# Designing an antibody against an Escallonia pectinesterase inhibitor domain

The target is a pectinesterase inhibitor domain-containing protein from Escallonia: MYVVGTATSAVPTTFIEGSCKVTRFPAVCVQSLSAQATAIGRDPQKLAQTSLFVSLARAKSTKLFMLQLAKLRGLRANEHAALKDCLDNMDDGVDRLRQSVREFEELVKAQGEDILWHKSNIATWVSSAMDSEETCKDGLNQPALDGKMKNSITTRIEDATKVTSNALAFLNTL

The starting antibody Fv, numbered sequentially along its heavy (H:) and light (L:) chains, with unprefixed residues reserved for the target, is: VH: EVQLVESGGGLVQPGGSLRLSCAASGFDFSDSSMTWVRQAPGKGLEWVSVIKYYGFINYADSVKGRFTISRHNSKNTLFLQMNSLRAEDTAVYYCARKEGYIGLAVWGQGTTVTVSS VL: DIQMTQSPSSLSASVGDRVTITCRASQSVKNKLNWYQQKPGKAPKLLIFAASKLFTGAPSRFSGSGSGTDFTLTISSLQPEDFATYYCQQYPGGMPWTFGQGTKLEIK

This is the structural model for those sequences.
Amino acid sequence: MYVVGTATSAVPTTFIEGSCKVTRFPAVCVQSLSAQATAIGRDPQKLAQTSLFVSLARAKSTKLFMLQLAKLRGLRANEHAALKDCLDNMDDGVDRLRQSVREFEELVKAQGEDILWHKSNIATWVSSAMDSEETCKDGLNQPALDGKMKNSITTRIEDATKVTSNALAFLNTL
Amino acid sequence: EVQLVESGGGLVQPGGSLRLSCAASGFDFSDSSMTWVRQAPGKGLEWVSVIKYYGFINYADSVKGRFTISRHNSKNTLFLQMNSLRAEDTAVYYCARKEGYIGLAVWGQGTTVTVSS
Amino acid sequence: DIQMTQSPSSLSASVGDRVTITCRASQSVKNKLNWYQQKPGKAPKLLIFAASKLFTGAPSRFSGSGSGTDFTLTISSLQPEDFATYYCQQYPGGMPWTFGQGTKLEIK
């Protein structure tokens, strides 16, 4: 009756916390995945897949934030140009992460040597997405752009990149 | 000052092996992504390999399975282990630091590998 | 792989001339195109990144333009020290980060 009813969410969260300890960014890892504890359970493949979905979601959210900034009155010409360049790079990054998520669906179905081939494709495309995210961030690293726009975009990109790095760590353990 | 210094080049027979080193100084090596680029005599530049700070590694198809990139972060050293060398691997080998979207802005002086009977 | 084709493969020009070198990608690389200068016996030096941005310390007589598949490096007034081979590279798009075959610039 009451014997059963208490511990289920603690157990899925414990698996995430334990798995995140070996990642490059453990705090970001736990923060980014805790809401998905039920979907992940204790399944390493679900952990890797979910972390990649979260990476895609963070990249899309960052792109959306920048699109909203682009609509603001009062941006200087150099701010508009940098934002447009950064958006182009984030769009490329989102495309690579979307491609990676689709490939992971094929990885789930795969057997034998096909598993290694899918993992290699995913790792390559995720790394390309991280290049695009870093390109966006580095393009903002100019003294003339110092201010709230640069800081807020940089913070979001750094978060997205850390989540994506952690997803690669989980992929590699499969 | 930021510096990269390659070493380990030399003359080697086909089928032989060499290990190239790249000593880095003046920057946080462990947070940096590193590359190898080569140039055959009288030819253009060819990207060979990358190792990114988060552990991703990739190779050009021409060297995959024969070359292994690695790093020793506490010694600020990048390596390229070259096995099963062929005449077409004859080149000057450069290490370079990948600098995000800017590109390959920091290069070593190169080390020469000659694969000949 | 993205092929990068440079034109011309070589040229001669006089000090003070305006020189133009082109690079064509086999598919769009957007603005992800770098230019390097290499002098004999030396490592390449980055001149231009992101198609048109001058790298710190590169002389202001160098400029880059283009997007998509067609790119140009321009030297507005050639100097004796500009004798070199010039390479374009698609970067950081998709690996491999392919270079053009080079353009050798000789000073008359």

Every structure and binding effect here is computed rather than measured.

## CDR-H2 and CDR-H3

What does H:F56L do to binding? It is predicted to weaken it greatly. In the starting design, this CDR-H2 phenylalanine rests against A123, T124 and S127 on a target helix. With leucine, no reliable pose emerges. A broad ring probably covers these small side chains in a way that a branched aliphatic group cannot.

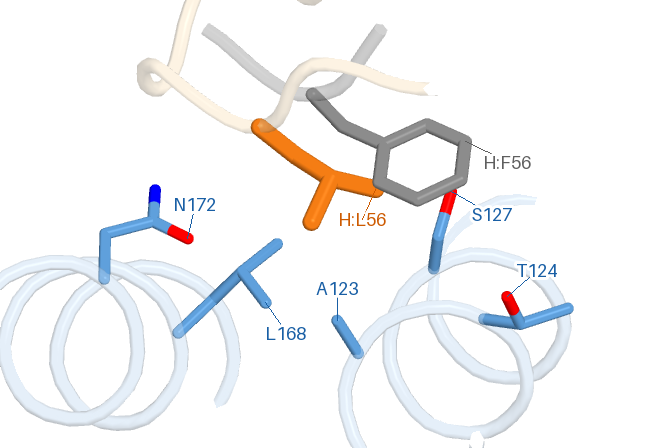
H:F56L near A123, T124 and S127, with the old side chain gray, the new one orange and target residues blue. The close-ups each come from a single predicted structure, whose polar contacts are dashed; the description keeps to bonds found in a majority of the models.

Would we regret ordering H:K98F + H:Y101R, both in CDR-H3? No, predicted binding improves, and this candidate becomes the working design. H:F98 gives up the lysine's salt bridges to D131 and E134 and finds no stable contact. H:R101 lies along T135, D138 and G139 as the tyrosine did, though without its backbone hydrogen bond to D138.

Elsewhere, H:Y53 settles against E134, the H:G100 backbone bonds to T135, and L:K53 forms a salt bridge with D85. These gains may outweigh the losses, but neither substitution can be credited alone.

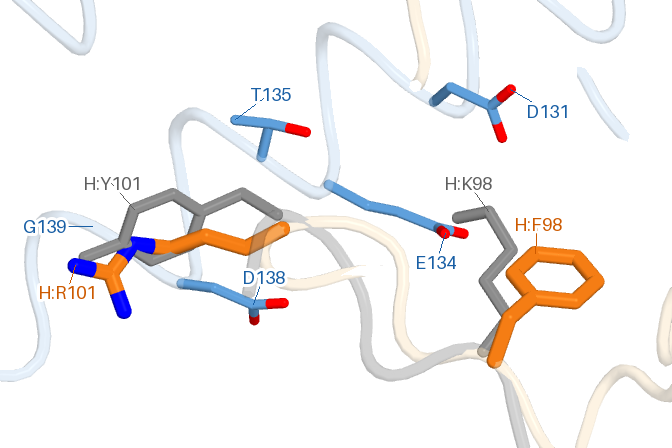
H:K98F + H:Y101R beside D131, E134, T135, D138 and G139.

## The loops facing R24 and D92

If we introduce H:D31F + L:K30I, does binding go down? Yes, the prediction drops sharply. Both CDR1 positions keep touching their partners, R24 and D92 respectively, but each trades a salt bridge for plain packing. L:K32 also moves its hydrogen bond from N89 to S132. Isoleucine cannot balance the charge of D92, a plausible cost, although the pair leaves the cause unresolved.

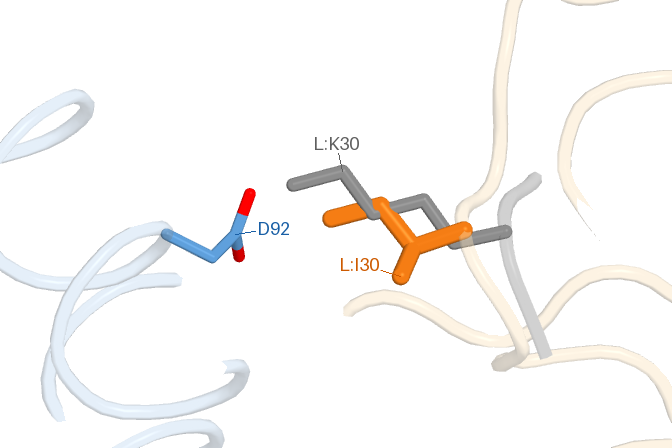
L:K30I next to D92.

Would H:D31E + H:Y53I hurt how the antibody holds its target? Yes, it is predicted to hurt badly. Glutamate preserves the salt bridge to R24. H:Y53 in CDR-H2, however, lay against R24 and E134 and hydrogen-bonded to the latter, whereas isoleucine only grazes R24 and M130. Its neighbor H:Y54 gains contact with R24 but loses its bond to S127. The missing tyrosine seems the likelier problem.

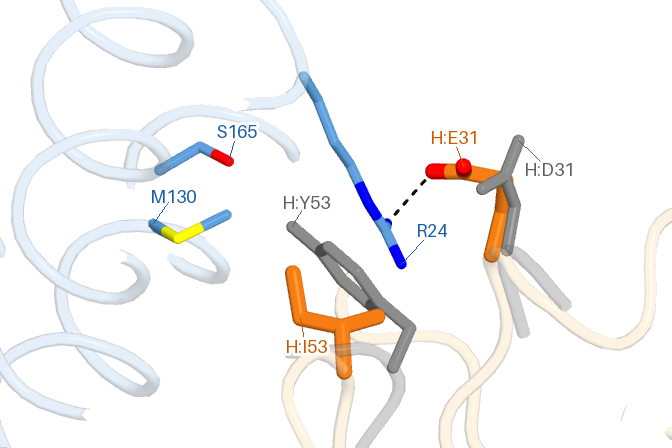
H:D31E + H:Y53I with R24, M130 and S165, the old binder overlaid on the new pose.

## The CDR3 loops around D131

How should H:G100N + L:W97H compare with the working design? Predicted binding is about the same, so neither substitution is kept. Asparagine replaces the glycine's backbone bond to T135 with packing on D131 and a hydrogen bond to E134. L:W97 only brushed D131, and histidine makes no lasting contact.

H:Y54 picks up contacts with R24 and D131, while the H:D31 and L:K32 salt bridges and the H:K52 bond to S127 disappear. Gains and losses may simply cancel.

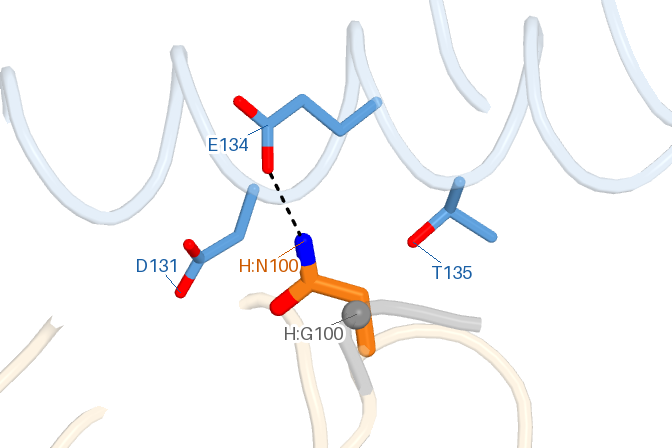
H:G100N among D131, E134 and T135.

## The CDR-H2 aromatics and their neighbors

Before H:D31S + H:Y53F goes on the order sheet, does it hurt binding? Yes, predicted binding suffers. Serine loses the aspartate's salt bridge and has no steady partner. Phenylalanine lacks a hydroxyl to offer E134, and the former packing gives way to a backbone bond with R24. Both substitutions remove polar groups or charge from the R24 and E134 region, so either could contribute.

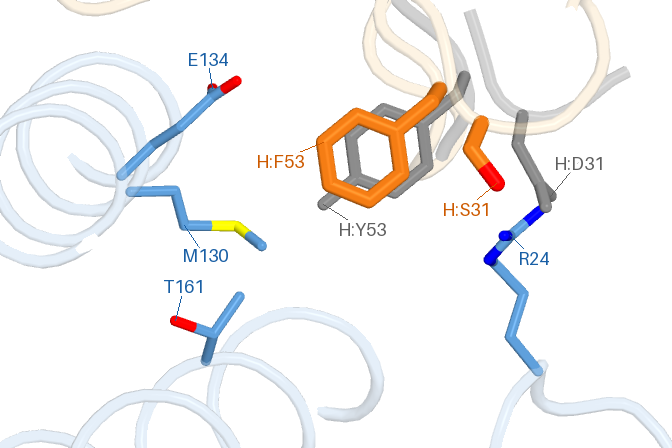
H:D31S + H:Y53F near R24, M130 and E134.

What happens to binding with H:Y54K? It is expected to weaken severely. The tyrosine does two jobs, hydrogen-bonding to S127 and packing against the hydrophobic M130 and L168. With lysine, the complex cannot be modelled with confidence. A flexible, charged side chain probably makes a poor substitute for a ring on that patch.

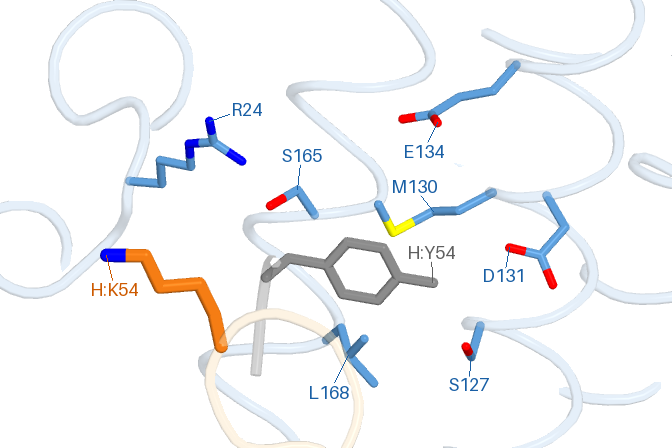
H:Y54K with S127, M130 and L168.

Is H:Y54L + H:F56Q an order we would regret? Probably, since predicted binding is much worse. The antibody adopts a different pose. H:L54 leaves S127, M130 and L168 to touch F25 and make a backbone bond to S165. H:Q56 abandons A123 and T124, lying against S127 and M130 and bonding to E134. These new contacts apparently fail to replace what the two rings supplied.

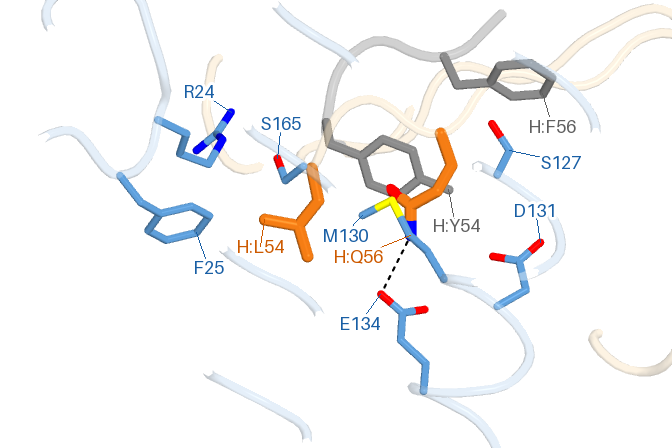
H:Y54L + H:F56Q with F25, S127, M130, E134 and S165.

Does binding fall if we try H:Y54V + H:F56M? Yes, it falls steeply in the prediction. No dependable pose remains to compare with the rings' contacts, which ran from A123 to M130 and across to L168. Both replacements are hydrophobic, so that property alone seems insufficient. Ring shape, and perhaps the H:Y54 hydroxyl, appear to matter too.

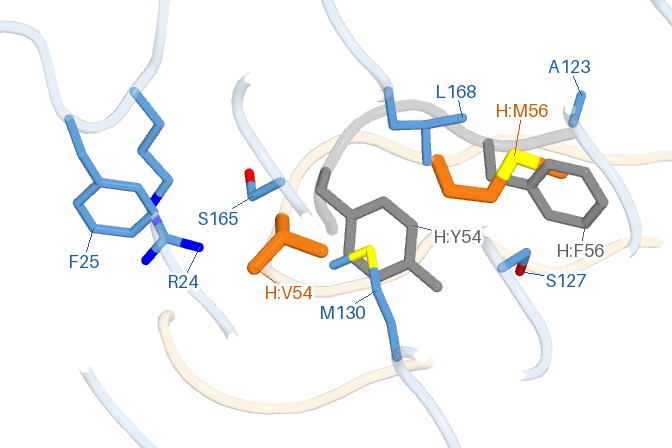
H:Y54V + H:F56M near A123, S127, M130 and L168.

## CDR-H2 and CDR-L3 along the T124 to S128 stretch

Would H:F56Y + L:G93H loosen the antibody's grip? No, it is predicted to help, and both substitutions join the working design. Tyrosine keeps the ring on A123, T124 and S127 while adding a hydrogen bond to T124. In CDR-L3, the glycine that only skimmed R96 and S128 becomes a histidine with a backbone bond to S128.

H:Y54 also engages S127 more fully, although L:K32 loses its salt bridge to D92. This stretch, rich in serine and threonine, plausibly rewards added hydrogen bonds, but the two substitutions are not tested separately.

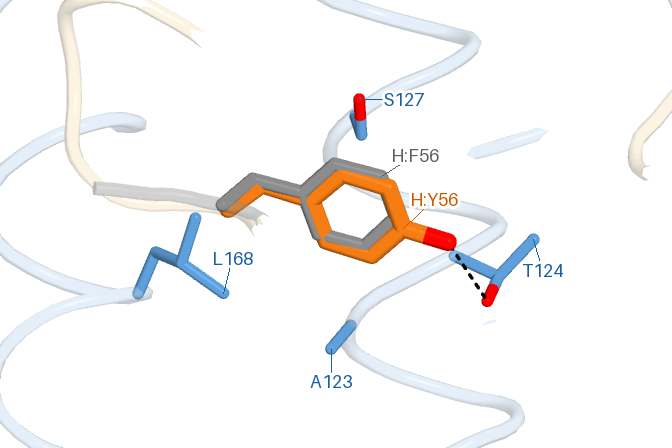
H:F56Y against A123, T124 and S127.

Where is H:Y56G expected to leave binding? Far below that of the working design. Glycine removes both the ring covering A123, T124 and S127 and the hydroxyl bonded to T124, and no trustworthy pose results. Together with the leucine result, this suggests that position 56 is an aromatic anchor.

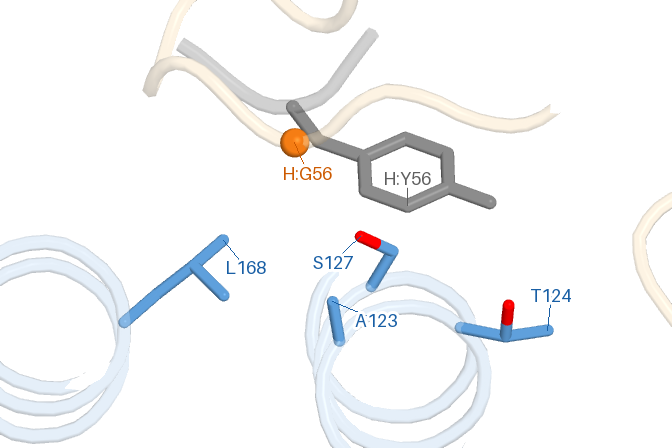
H:Y56G beside A123, T124 and S127.

## Charged side chains in CDR-H2 and CDR-L3

Before we order H:Y53R + H:Y54R, should we expect any harm? Yes, a large predicted loss. Both arginines form salt bridges with E134, but H:R53 no longer packs on R24. H:R54 keeps M130 while losing S127 and L168, and it brings a positive charge close to R24. L:H93 also loses its bond to S128. Repulsion and lost ring contacts likely outweigh the new ion pairs.

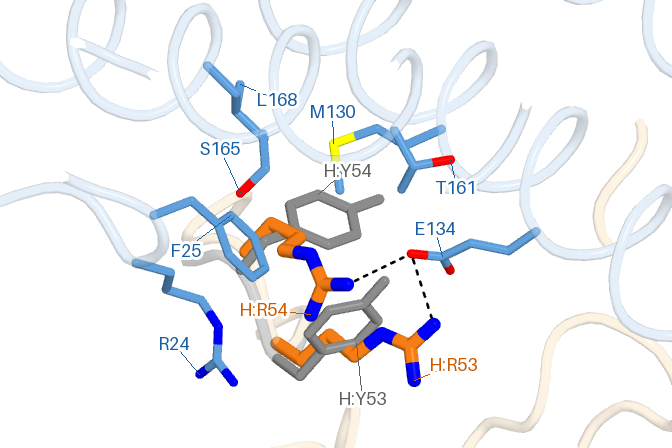
H:Y53R + H:Y54R with R24, M130, E134 and L168.

What does H:Y53D + L:P92D do to binding? It weakens it markedly in the prediction. H:D53 swaps packing on R24 for a salt bridge, and L:D92 pairs with R96, where proline only lightly met S128 and D131. L:K32 regains its bridge to D92, while H:R101 loses G139.

The contacts do not readily explain this result. Exposed salt bridges often add little, because charged groups must shed water to form them, and losing the ring or proline's rigidity may cost more.

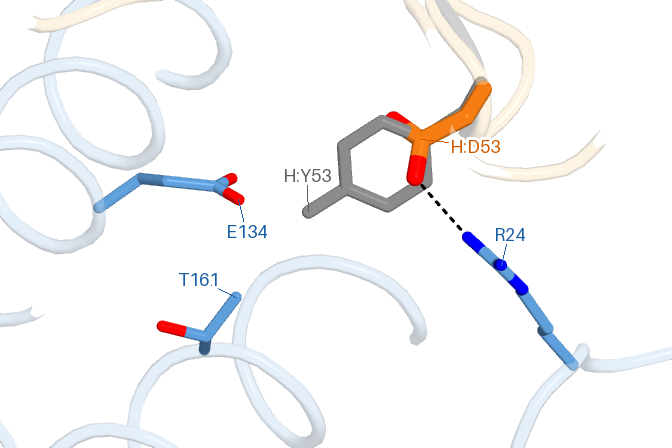
H:Y53D near R24 and E134.

Would we be sorry to have ordered H:K52R + L:H93E? Probably, as modelled binding is far poorer. H:K52 bonded to S127 and paired with D131, and the L:H93 backbone bonded to S128. This candidate has no convincing pose. Arginine may be too bulky despite keeping the charge, or glutamate may sit badly near acidic target residues, but neither explanation is isolated.

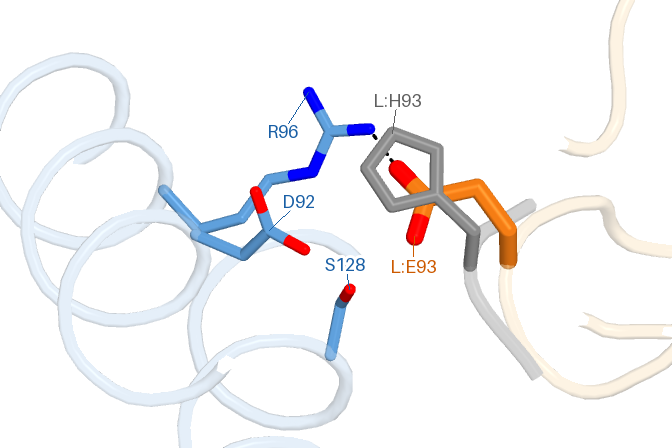
L:H93E with D92, R96 and S128.

## CDR-H3 at T135 and CDR-H1 at R24

If we introduce H:G100A, does binding drop? No, it is predicted to rise, and alanine enters the working design. The backbone bond to T135 survives, and the added methyl group brings packing against D131. Asparagine also reached D131, but lost that bond in its paired candidate. Alanine seems small enough to fill the space without disturbing the loop, and may stiffen it too.

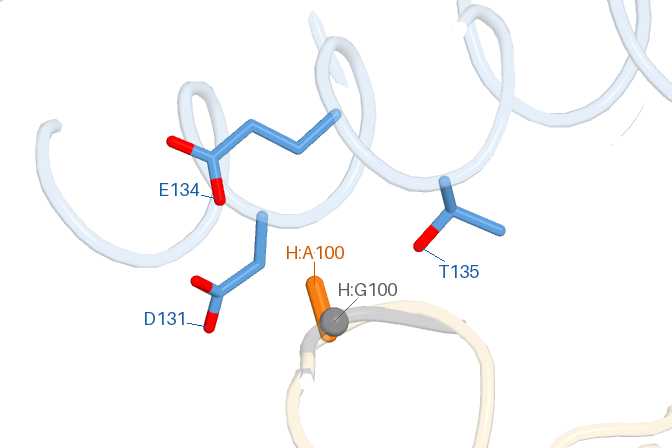
H:G100A beside D131, E134 and T135.

Would H:D31Y hurt binding? No, the prediction shows no real effect, and aspartate stays. Tyrosine exchanges the R24 salt bridge for packing on R24 and F25, while the backbones of H:S30 and H:Y53 gain bonds to R24. That salt bridge therefore looks replaceable, which casts more suspicion on L:K30I in the earlier pair with H:D31F.

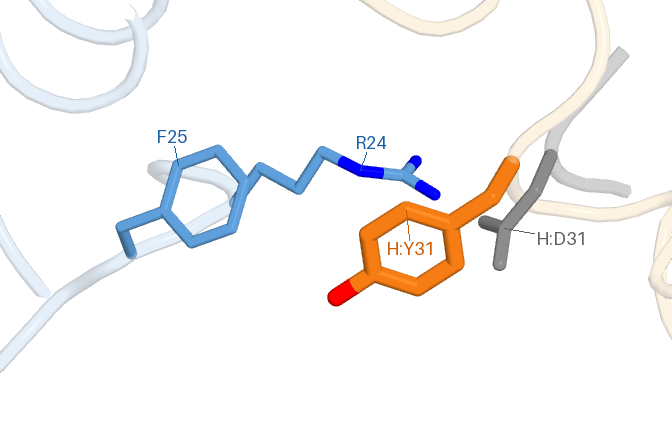
H:D31Y next to R24 and F25.

## What this target wants from a binder

The best design carries H:F56Y + H:K98F + H:G100A + H:Y101R + L:G93H, with a confidently modelled interface and much better predicted binding than the start: VH: EVQLVESGGGLVQPGGSLRLSCAASGFDFSDSSMTWVRQAPGKGLEWVSVIKYYGYINYADSVKGRFTISRHNSKNTLFLQMNSLRAEDTAVYYCARFEARIGLAVWGQGTTVTVSS VL: DIQMTQSPSSLSASVGDRVTITCRASQSVKNKLNWYQQKPGKAPKLLIFAASKLFTGAPSRFSGSGSGTDFTLTISSLQPEDFATYYCQQYPHGMPWTFGQGTKLEIK

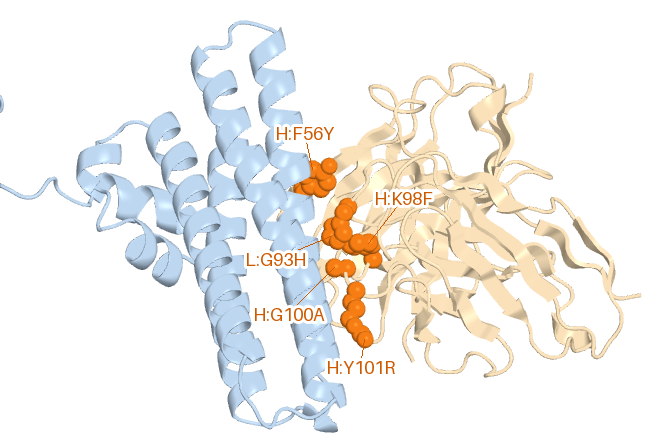
The whole final complex, with the target pale blue, the binder pale orange and side chains that differ from the start as orange spheres.

Above all, the predictions favor aromatic rings in CDR-H2. H:Y54 covers M130 and L168 while bonding to S127, and H:Y56 covers A123, T124 and S127 while bonding to T124. H:Y53 lies against R24 and E134, and every candidate that replaces it fares worse, though always with a second substitution.

Around these rings, they favor a small alanine at H:100, touching D131 and keeping its backbone bond to T135. In the final model, H:F98 and L:P92 also pack on D131, H:R101 lies along T135 to G139, and L:H93 bonds to R96, S128 and S132. Lysines meet the target's acids, with H:K52 at D131, L:K30 at D92 and L:K53 at D85, although their individual worth is untested. H:31 is more forgiving, accepting aspartate or tyrosine.

The predictions argue against small, aliphatic or charged replacements for the CDR-H2 rings, and against placing positive charge beside R24. They favor preserving the existing fit and adding modest packing or hydrogen bonds over trading a ring for a salt bridge.